# A minibinder on the strand surface of ribosomal protein uS10

The binder covered a stretch of β-strands and adjoining loops on eukaryotic small ribosomal subunit protein uS10, where exposed hydrophobic side chains lay among charged and polar ones. The 89-residue minibinder met this surface mainly through its second and third helices. All structures, and the effects of all sequence changes, were computed rather than measured.

Target sequence: MAAAPKDIEKPHVGDSASVHRIRITLTSRNVRSLENVCRDLINGAKNQNLRVKGPVRMPTKTLRITTRKTPCGEGSKTWDRFQMRIHKRIIDLHSPSEIVKKITSINIEPGVEVEVTIAN

Starting binder: GLSEEEIKERVREAREEMEDLLEWIEENAGSKKSLARDFAAIARDIMEDGRKIPDPAQVLDNFQRAIVFSKEYREFLIENREEAEAEAQ

The predicted pose of the binder on its target:
């Protein structure tokens, strides 16, 4: 078998099954972990011959606050800064839900929250 | 301004408001329990650090800032839940 590997298909279960538009939303404070999980999910979807769109990088939510730490003899010069950044990625698939369960059952790194929604 | 006793009363009220808010955040985290727990830890650290400040007016200011910060996170949770529910329909 040598002729055209670009679109070599495994037999595609979705050809006769109910195929849904599925959105995987990934959220994390840790960008590296988030990117790793996205890569693993996209590779898994490609191995199942699914149409994959993404990952789409949504705007990062930054929660930032400064607080007074201590009174200073020279005024209010001592402040703490606290920040929490929440990164979000979206992956869209067209797949039967059973296949998505298999793909999303991979080892998700701690700190990455995965939410699967079916959009039609 | 306010007397020291009035400021201390407001600090107590702010603490109660903050604990109610953090309880809501943790109970309503949905799929984002890990994020909510991390946020609550940061917010509690801010409150604990604020208690160490000798000036009660500055303690109150820090607590009020922590409340605004936590309300911003609550809005984030609400926005994400509404988006997920809309897409699930």
């Amino acid at each position: 078998m040598a002729a055209a590997p670009k679109d070599i298909e495994k037999p595609h279960v979705g050809d006769s099954a109910s195929v849904h538009r599925i959105r995987i939303t990934l959220t994390s404070r840790n960008v590296r972990s988030l990117e790793n999980v996205c890569r693993d999910l996209i590779n898994g979807a490609k191995n199942q011959n699914l149409r994959v769109k993404g990952p789409v990088r949504m705007p990062t939510k930054t929660l930032r606050i400064t607080t007074r730490k201590t009174p200073c003899g020279e005024g209010s010069k001592t402040w703490d800064r606290f920040q929490m950044r929440i990164h979000k990625r979206i992956i869209d698939l067209h797949s039967p839900s059973e296949i998505v369960k298999k793909i999303t059952s991979i080892n998700i790194e701690p700190g990455v929250e995965v939410e699967v929604t079916i959009a039609n | 301004g306010l007397s020291e006793e009035e400021i201390k009363e407001r600090v107590r009220e702010a603490r109660e408001e903050m604990e109610d808010l953090l309880e809501w955040i943790e109970e309503n985290a949905g799929s984002k329990k890990s994020l909510a727990r991390d946020f609550a830890a940061i917010a509690r650290d801010i409150m604990e650090d604020g208690r160490k400040i000798p000036d009660p007016a500055q303690v109150l200011d820090n607590f009020q800032r922590a409340i605004v910060f936590s309300k911003e996170y609550r809005e984030f949770l609400i926005e994400n839940r509404e988006e997920a529910e809309a897409e699930a329909q």

Each mutant was made from the incumbent, the best design up to that point, and was compared with it.

## Helix 2 and the loop before it

Entry Ile42→Ser — predicted effect: unfavorable for binding. Binder Ile42 had rested against target Phe82 and Met84, and the serine mutant could not be placed reliably. A small polar side chain probably left these hydrophobic residues poorly covered. Isoleucine stayed.

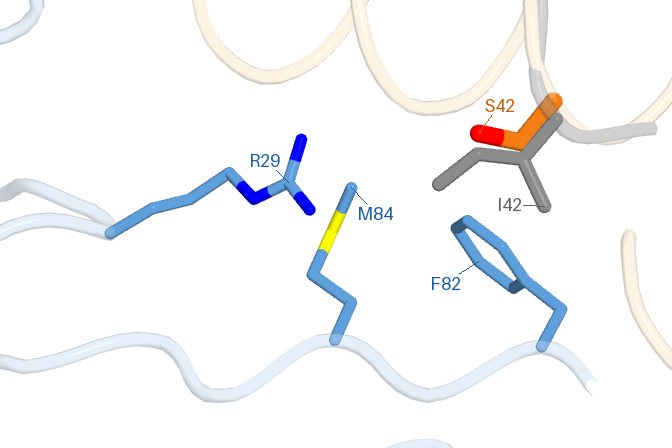
Ile42→Ser, with the old side chain in gray, the new one in orange, and target Arg29, Phe82 and Met84 in blue. Here and below, any dashes link polar atoms that lie close in one sampled model; only those that persist from model to model count as bonds in the text.

In silico, Phe39→Tyr lowered affinity sharply and was dropped. The binder's phenylalanine had lain against target Leu63 and Met84, whereas the mutant had no dependable binding mode. The added hydroxyl may have been hard to accommodate between nonpolar side chains.

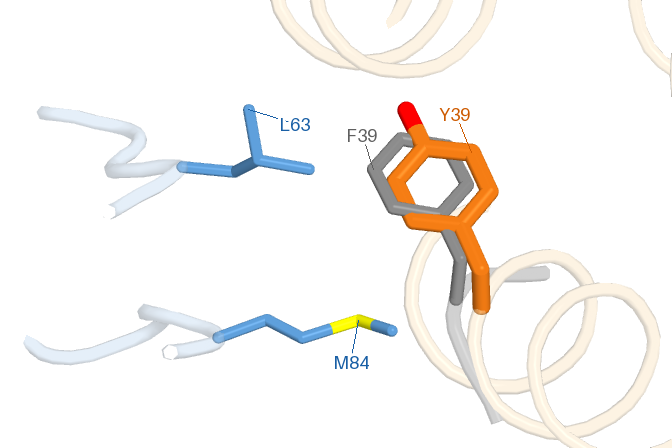
Phe39→Tyr beside target Leu63 and Met84.

With Ser34→Ile under evaluation, the result was a tighter predicted binder, which became the incumbent. Both residues touched target Glu113 and hydrogen-bonded to it through the backbone, while binder Leu35 lost contact with target Thr27. Isoleucine may have offered more packing surface, but the contacts did not clearly explain the gain.

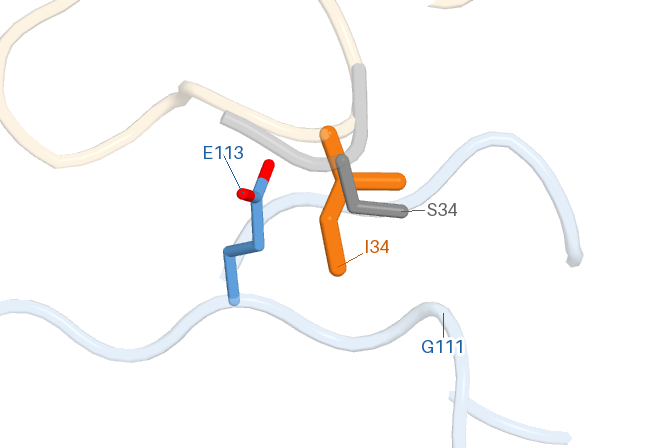
Ser34→Ile beside target Gly111 and Glu113.

Entry Ser31→Arg — predicted effect: strongly unfavorable for binding. From the loop before helix 2, binder Ser31 had touched and hydrogen-bonded to target Glu115. The mutant's placement was uncertain despite the complementary charge, suggesting that a long side chain fitted poorly here. Serine was kept.

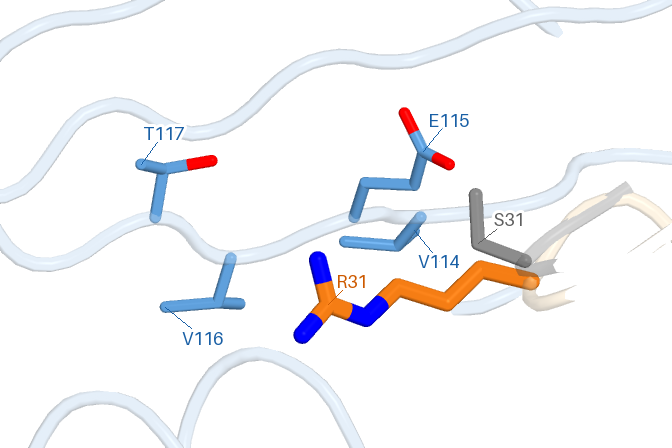
Ser31→Arg near target Val114, Glu115, Val116 and Thr117.

## Polar contacts along both helices

In silico, Ile34→Thr/Arg65→Asp greatly reduced affinity and was set aside. Binder Ile34 had contacted target Glu113, while binder Arg65 had hydrogen-bonded to the backbone of target Thr66 and leaned on target Trp79. No reliable complex emerged. Aspartate lacks arginine's reach and hydrogen-bond donors, although either replacement could have been responsible.

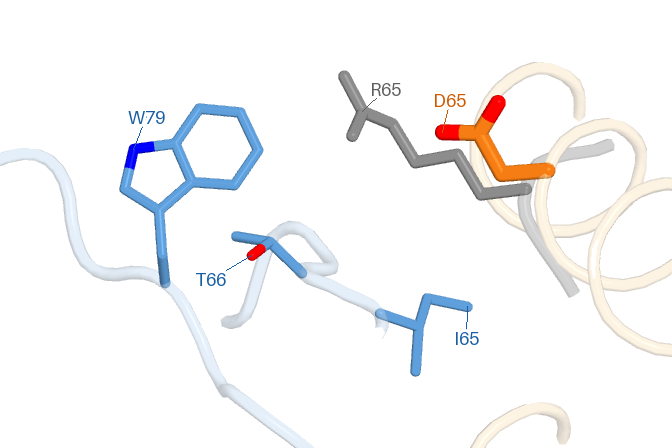
Arg65→Asp, with the mutant laid onto the earlier design's pose, near target Ile65, Thr66 and Trp79.

Lys32→Arg/Asp38→Glu was evaluated next and gave a looser predicted binder than the incumbent. Binder Arg32 formed a salt bridge with target Glu115, which the lysine had only grazed in the incumbent. Binder Glu38 kept aspartate's salt bridge to target Arg29 but lost its packing there. The hydrogen bond from binder Ser31 to target Glu115 also went, as did the contact of binder Ile42 with target Met84. The longer side chains may have disturbed their neighbors, and neither was kept.

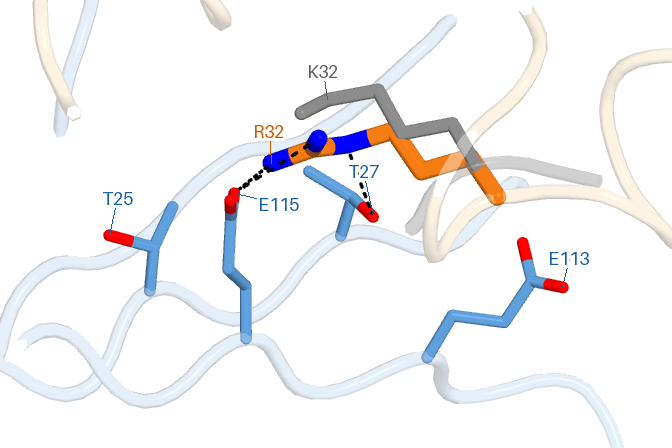
Lys32→Arg near target Thr25, Thr27, Glu113 and Glu115.

Entry Glu72→Phe — predicted effect: strongly unfavorable for binding. Binder Glu72, on helix 3, had only brushed target Leu63, yet the mutant had no well-defined position on the target. So marginal a contact did not explain the loss. Glutamate remained.

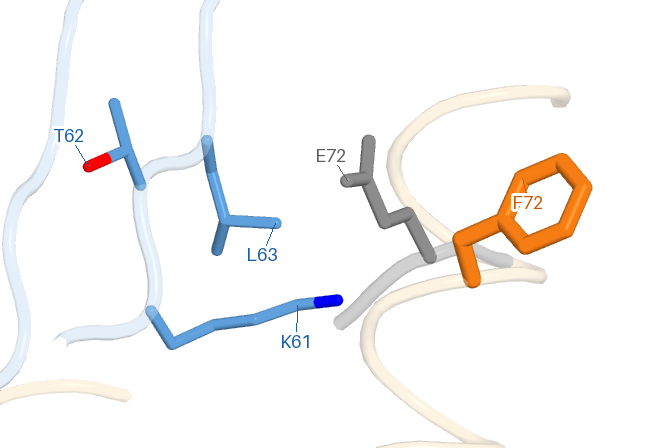
Glu72→Phe, with the mutant laid onto the earlier design's pose, near target Lys61, Thr62 and Leu63.

## The ends of helix 3

In silico, Glu87→Ala raised affinity greatly and was carried forward. Binder Glu87 had lain against target Arg23 in a salt bridge, whereas alanine only skimmed target Arg23, Thr117 and Ala119. Binder Ala88 gained a backbone-to-backbone hydrogen bond with target Asn120, though binder Ser31 lost its bond to target Glu115. The smaller residue perhaps let the helix end settle against the target's terminus.

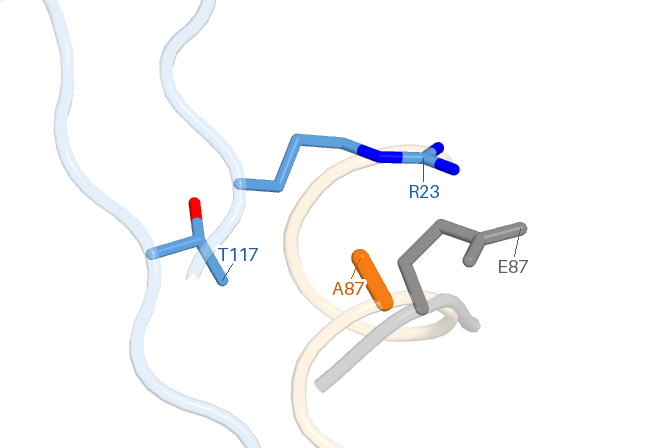
Glu87→Ala beside target Arg23 and Thr117.

When Asn80→Val was evaluated, the modelled binding was far looser than the incumbent's. Binder Asn80 had hydrogen-bonded to target Lys88; valine could not, and scarcely reached target Glu115. Binder Ser31 regained its bond to Glu115, but binder Ala88 lost its bond to target Asn120. The target lysine appeared to need a polar partner, and valine was dropped.

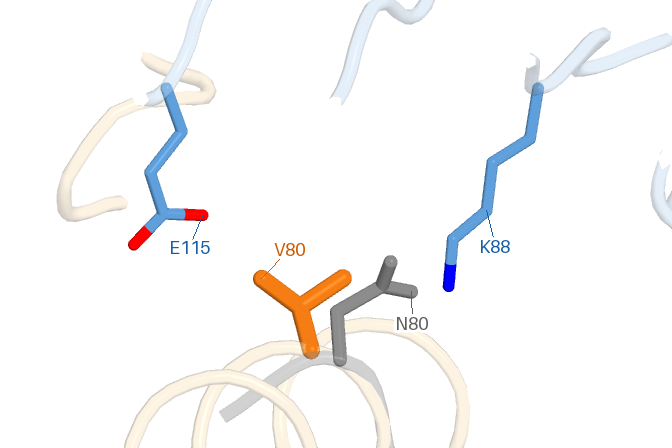
Asn80→Val near target Lys88 and Glu115.

Entry Gln58→Ile/Asn80→Glu — predicted effect: favorable for binding. Binder Ile58 lay against target Arg68, as glutamine had. Binder Glu80 exchanged the hydrogen bond to target Lys88 for a salt bridge and closer packing, and binder Ala87 settled against target Thr117. Charge pairing was a plausible contributor, but neither replacement was tested alone. Both entered the incumbent.

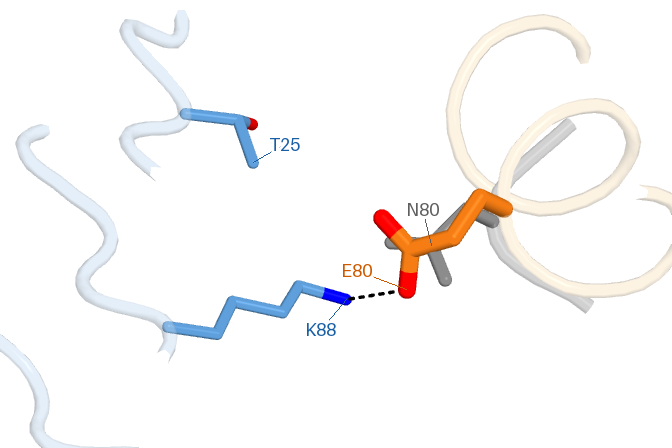
Asn80→Glu near target Thr25 and Lys88.

## The hydrophobic center and its surroundings

In silico, Leu35→His/Asp61→Trp cut affinity severely and was discarded. Binder Leu35 had contacted target Arg29, Met84 and Ile86, with a backbone hydrogen bond to target Glu113. Histidine instead hydrogen-bonded to target Thr27 and left Met84. Binder Trp61 bonded to the backbone of target Arg68 and Lys69, where aspartate had hardly reached Arg68. The whole binder shifted, parting its Phe39 from target Leu63 and its Ile46 from target Ile65. The new polar contacts apparently did not repay the lost hydrophobic ones.

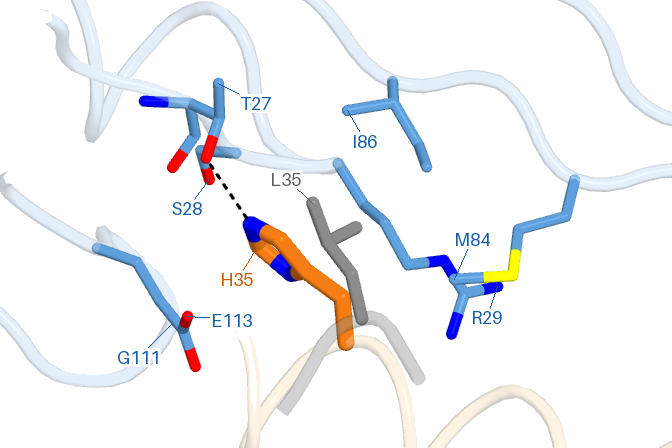
Leu35→His among target Thr27, Ser28, Arg29, Met84, Ile86 and Glu113.

Evaluation of Phe69→Glu gave a far looser predicted binder than the incumbent. The binder's ring had spanned target Leu63, Arg64 and Ile65, and without it no convincing arrangement was found. Burying a carboxylate against leucine and isoleucine was probably costly. Phenylalanine stayed.

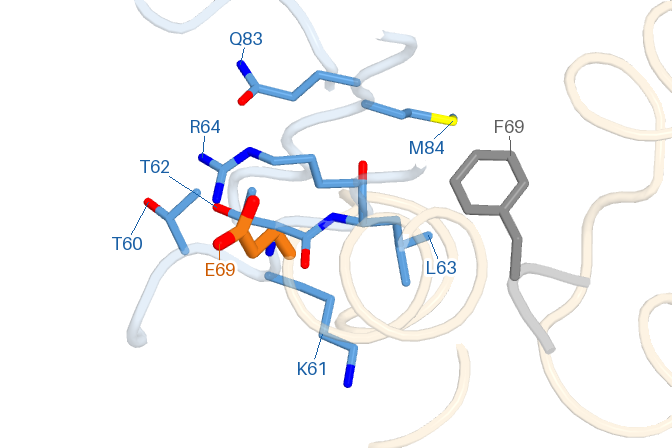
Phe69→Glu, with the mutant laid onto the earlier design's pose, near target Thr62, Leu63, Arg64 and Met84.

Entry Leu35→Phe/Gln89→Ile — predicted effect: strongly unfavorable for binding. Binder Leu35 had fitted among target Arg29, Met84 and Ile86, and binder Gln89 had made a backbone hydrogen bond to target Arg21. The mutant could not be positioned with confidence and was dropped. A ring may have been too bulky at position 35, consistent with the histidine mutant, but both carried a second replacement.

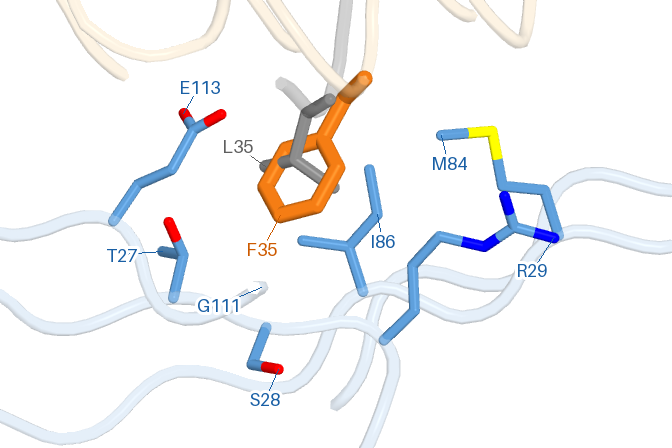
Leu35→Phe among target Thr27, Arg29, Met84, Ile86 and Glu113.

In silico, Phe39→Ala/Tyr73→Phe raised affinity, and this mutant became the incumbent. Binder Ala39 kept contact with target Met84 but gave up target Leu63. Binder Phe73 retained tyrosine's contacts with target Leu63 and Ile86 and added Met84, which binder Phe69 now also reached. Binder Ile53 met target Lys69, and binder Arg65 met target Thr67. Shrinking position 39 may have made room for the helix 3 rings, though the two contributions could not be separated.

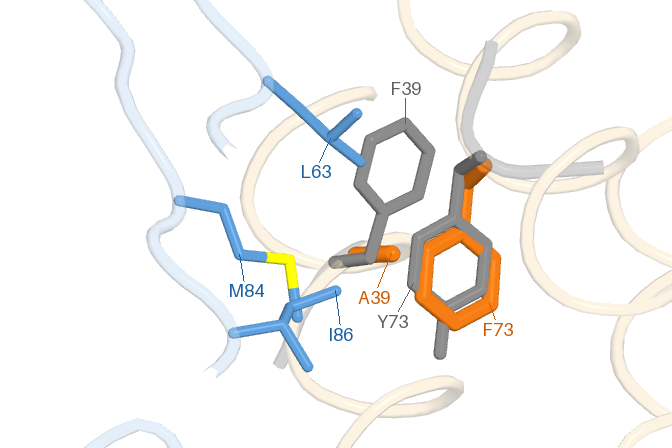
Phe39→Ala/Tyr73→Phe beside target Leu63, Met84 and Ile86.

The pair under evaluation was then Arg65→His/Phe73→Gln, and its predicted binding was far looser than the incumbent's. Binder Arg65 had lain along target Ile65 and Thr67 while bonding to the backbone of target Thr66, and binder Phe73 had covered target Leu63, Met84 and Ile86. The mutant lacked a trustworthy placement and was not kept. Shorter reach at 65, lost hydrophobic cover at 73, or both could have accounted for this.

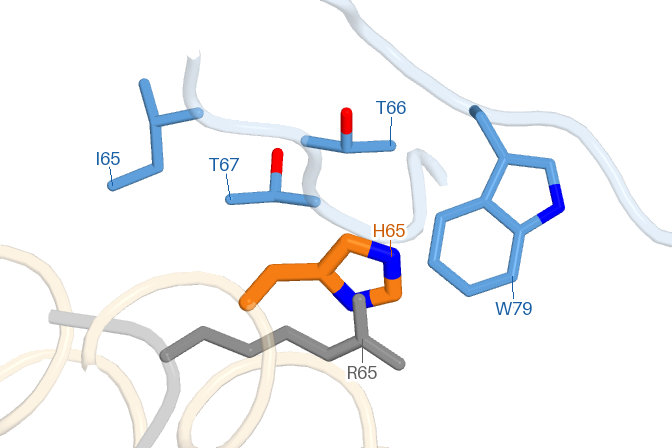
Arg65→His near target Ile65, Thr66, Thr67 and Trp79.

Entry Phe73→Trp — predicted effect: strongly unfavorable for binding. Tryptophan touched target Leu63, Met84 and Ile86, just as phenylalanine had. Binder Ser31 and Arg65 gained hydrogen bonds, but packing was lost between binder Lys32 and target Thr27, and between binder Arg65 and target Thr67. The larger ring may have strained the fit, although these changes hardly explained so large a drop. Phenylalanine was retained.

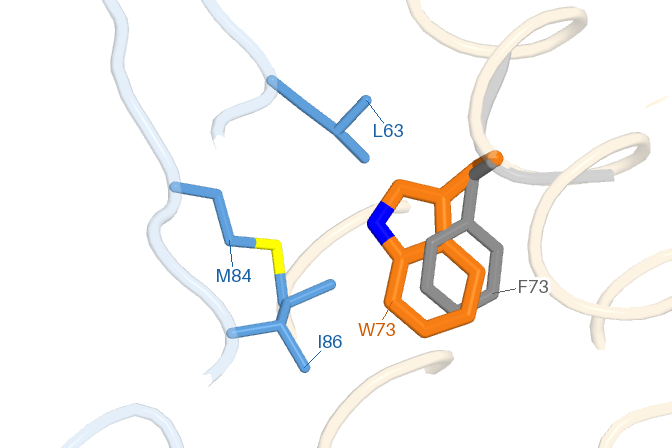
Phe73→Trp beside target Leu63, Met84 and Ile86.

## The loop facing the acidic strand

In silico, Ser31→Arg/Lys33→Asn lowered affinity and was set aside. Binder Ser31 had touched target Glu115, but arginine found no lasting partner. Binder Asn33 rested on target Glu113 without the backbone hydrogen bond that lysine had made, and binder Lys32 lost its salt bridge to Glu115. Arginine again seemed ill suited to this loop, though here it was not the only change.

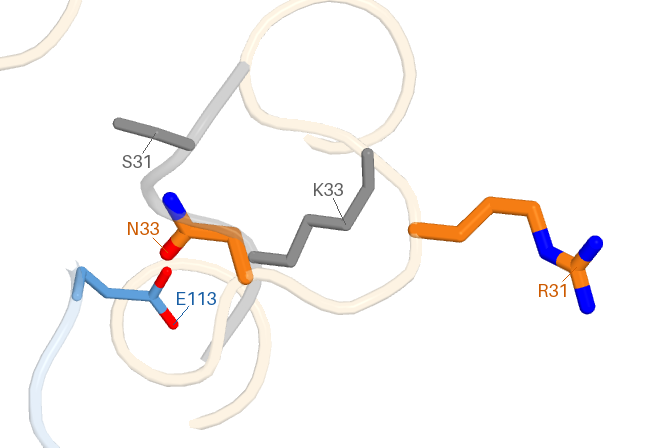
Ser31→Arg/Lys33→Asn near target Glu113, with the old binder laid onto the new pose.

On evaluation, Lys32→Thr gave a looser predicted binder than the incumbent. Binder Lys32 had lain against target Thr27 and formed a salt bridge with target Glu115, whereas threonine only grazed target Thr27 and Glu113. Binder Glu80 also came near the like charge of Glu115. Lysine's reach and positive charge probably suited this acidic patch, and it stayed.

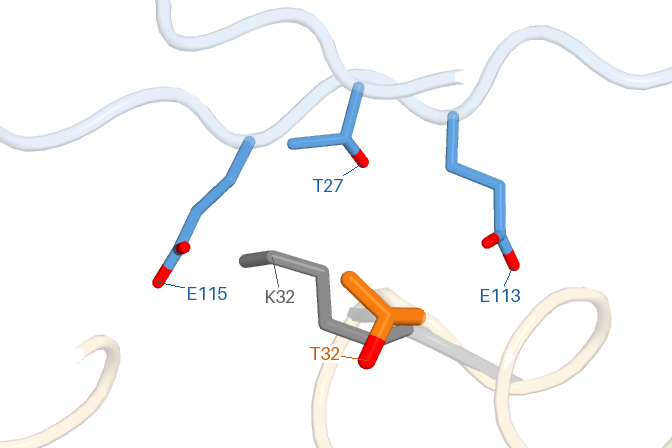
Lys32→Thr near target Thr27, Glu113 and Glu115.

## The interface as a whole

The best design carried Ser34→Ile/Phe39→Ala/Gln58→Ile/Tyr73→Phe/Asn80→Glu/Glu87→Ala. Its interface was modelled with confidence, and its predicted binding was far better than that of the starting binder.

Best sequence: GLSEEEIKERVREAREEMEDLLEWIEENAGSKKILARDAAAIARDIMEDGRKIPDPAIVLDNFQRAIVFSKEFREFLIEEREEAEAAAQ

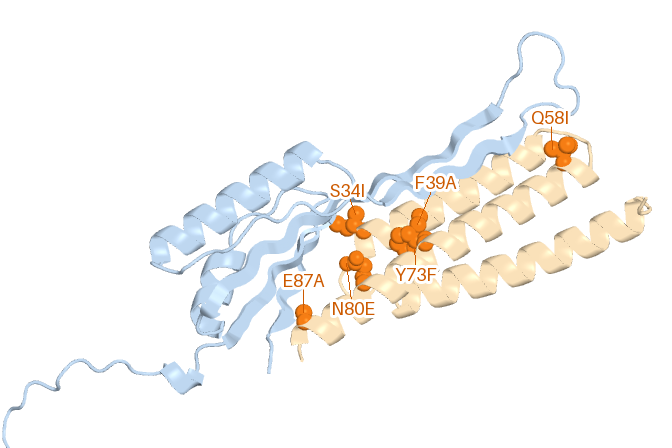
The whole final complex, with the target in pale blue, the binder in pale orange, and side chains that differ from the start as orange spheres.

The predictions favored closely fitted nonpolar cover over target Leu63, Ile65, Phe82, Met84 and Ile86. The binder supplied it through aliphatic Leu35 and Ile42, aromatic Phe69, and Phe73 paired with a small Ala39. Around that center, they favored binder Ser31 and Lys32 beside target Glu115, binder Ile34 against target Glu113, and binder Asp38 opposite target Arg29. Along helix 3, the preferred arrangement had binder Arg65 reaching the backbone of target Thr66, binder Glu80 (introduced with Ile58) pairing with target Lys88, and a small residue at binder position 87.

The predictions disfavored serine at binder position 42, glutamate at 69, enlarged rings at 39 or 73, arginine at 31, threonine at 32, phenylalanine at 72 and valine at 80. Rings at 35 and shorter side chains at 65 also fared poorly, though only paired replacements tested them. Added hydrogen bonds or salt bridges did not by themselves ensure better predicted binding when nearby packing was lost.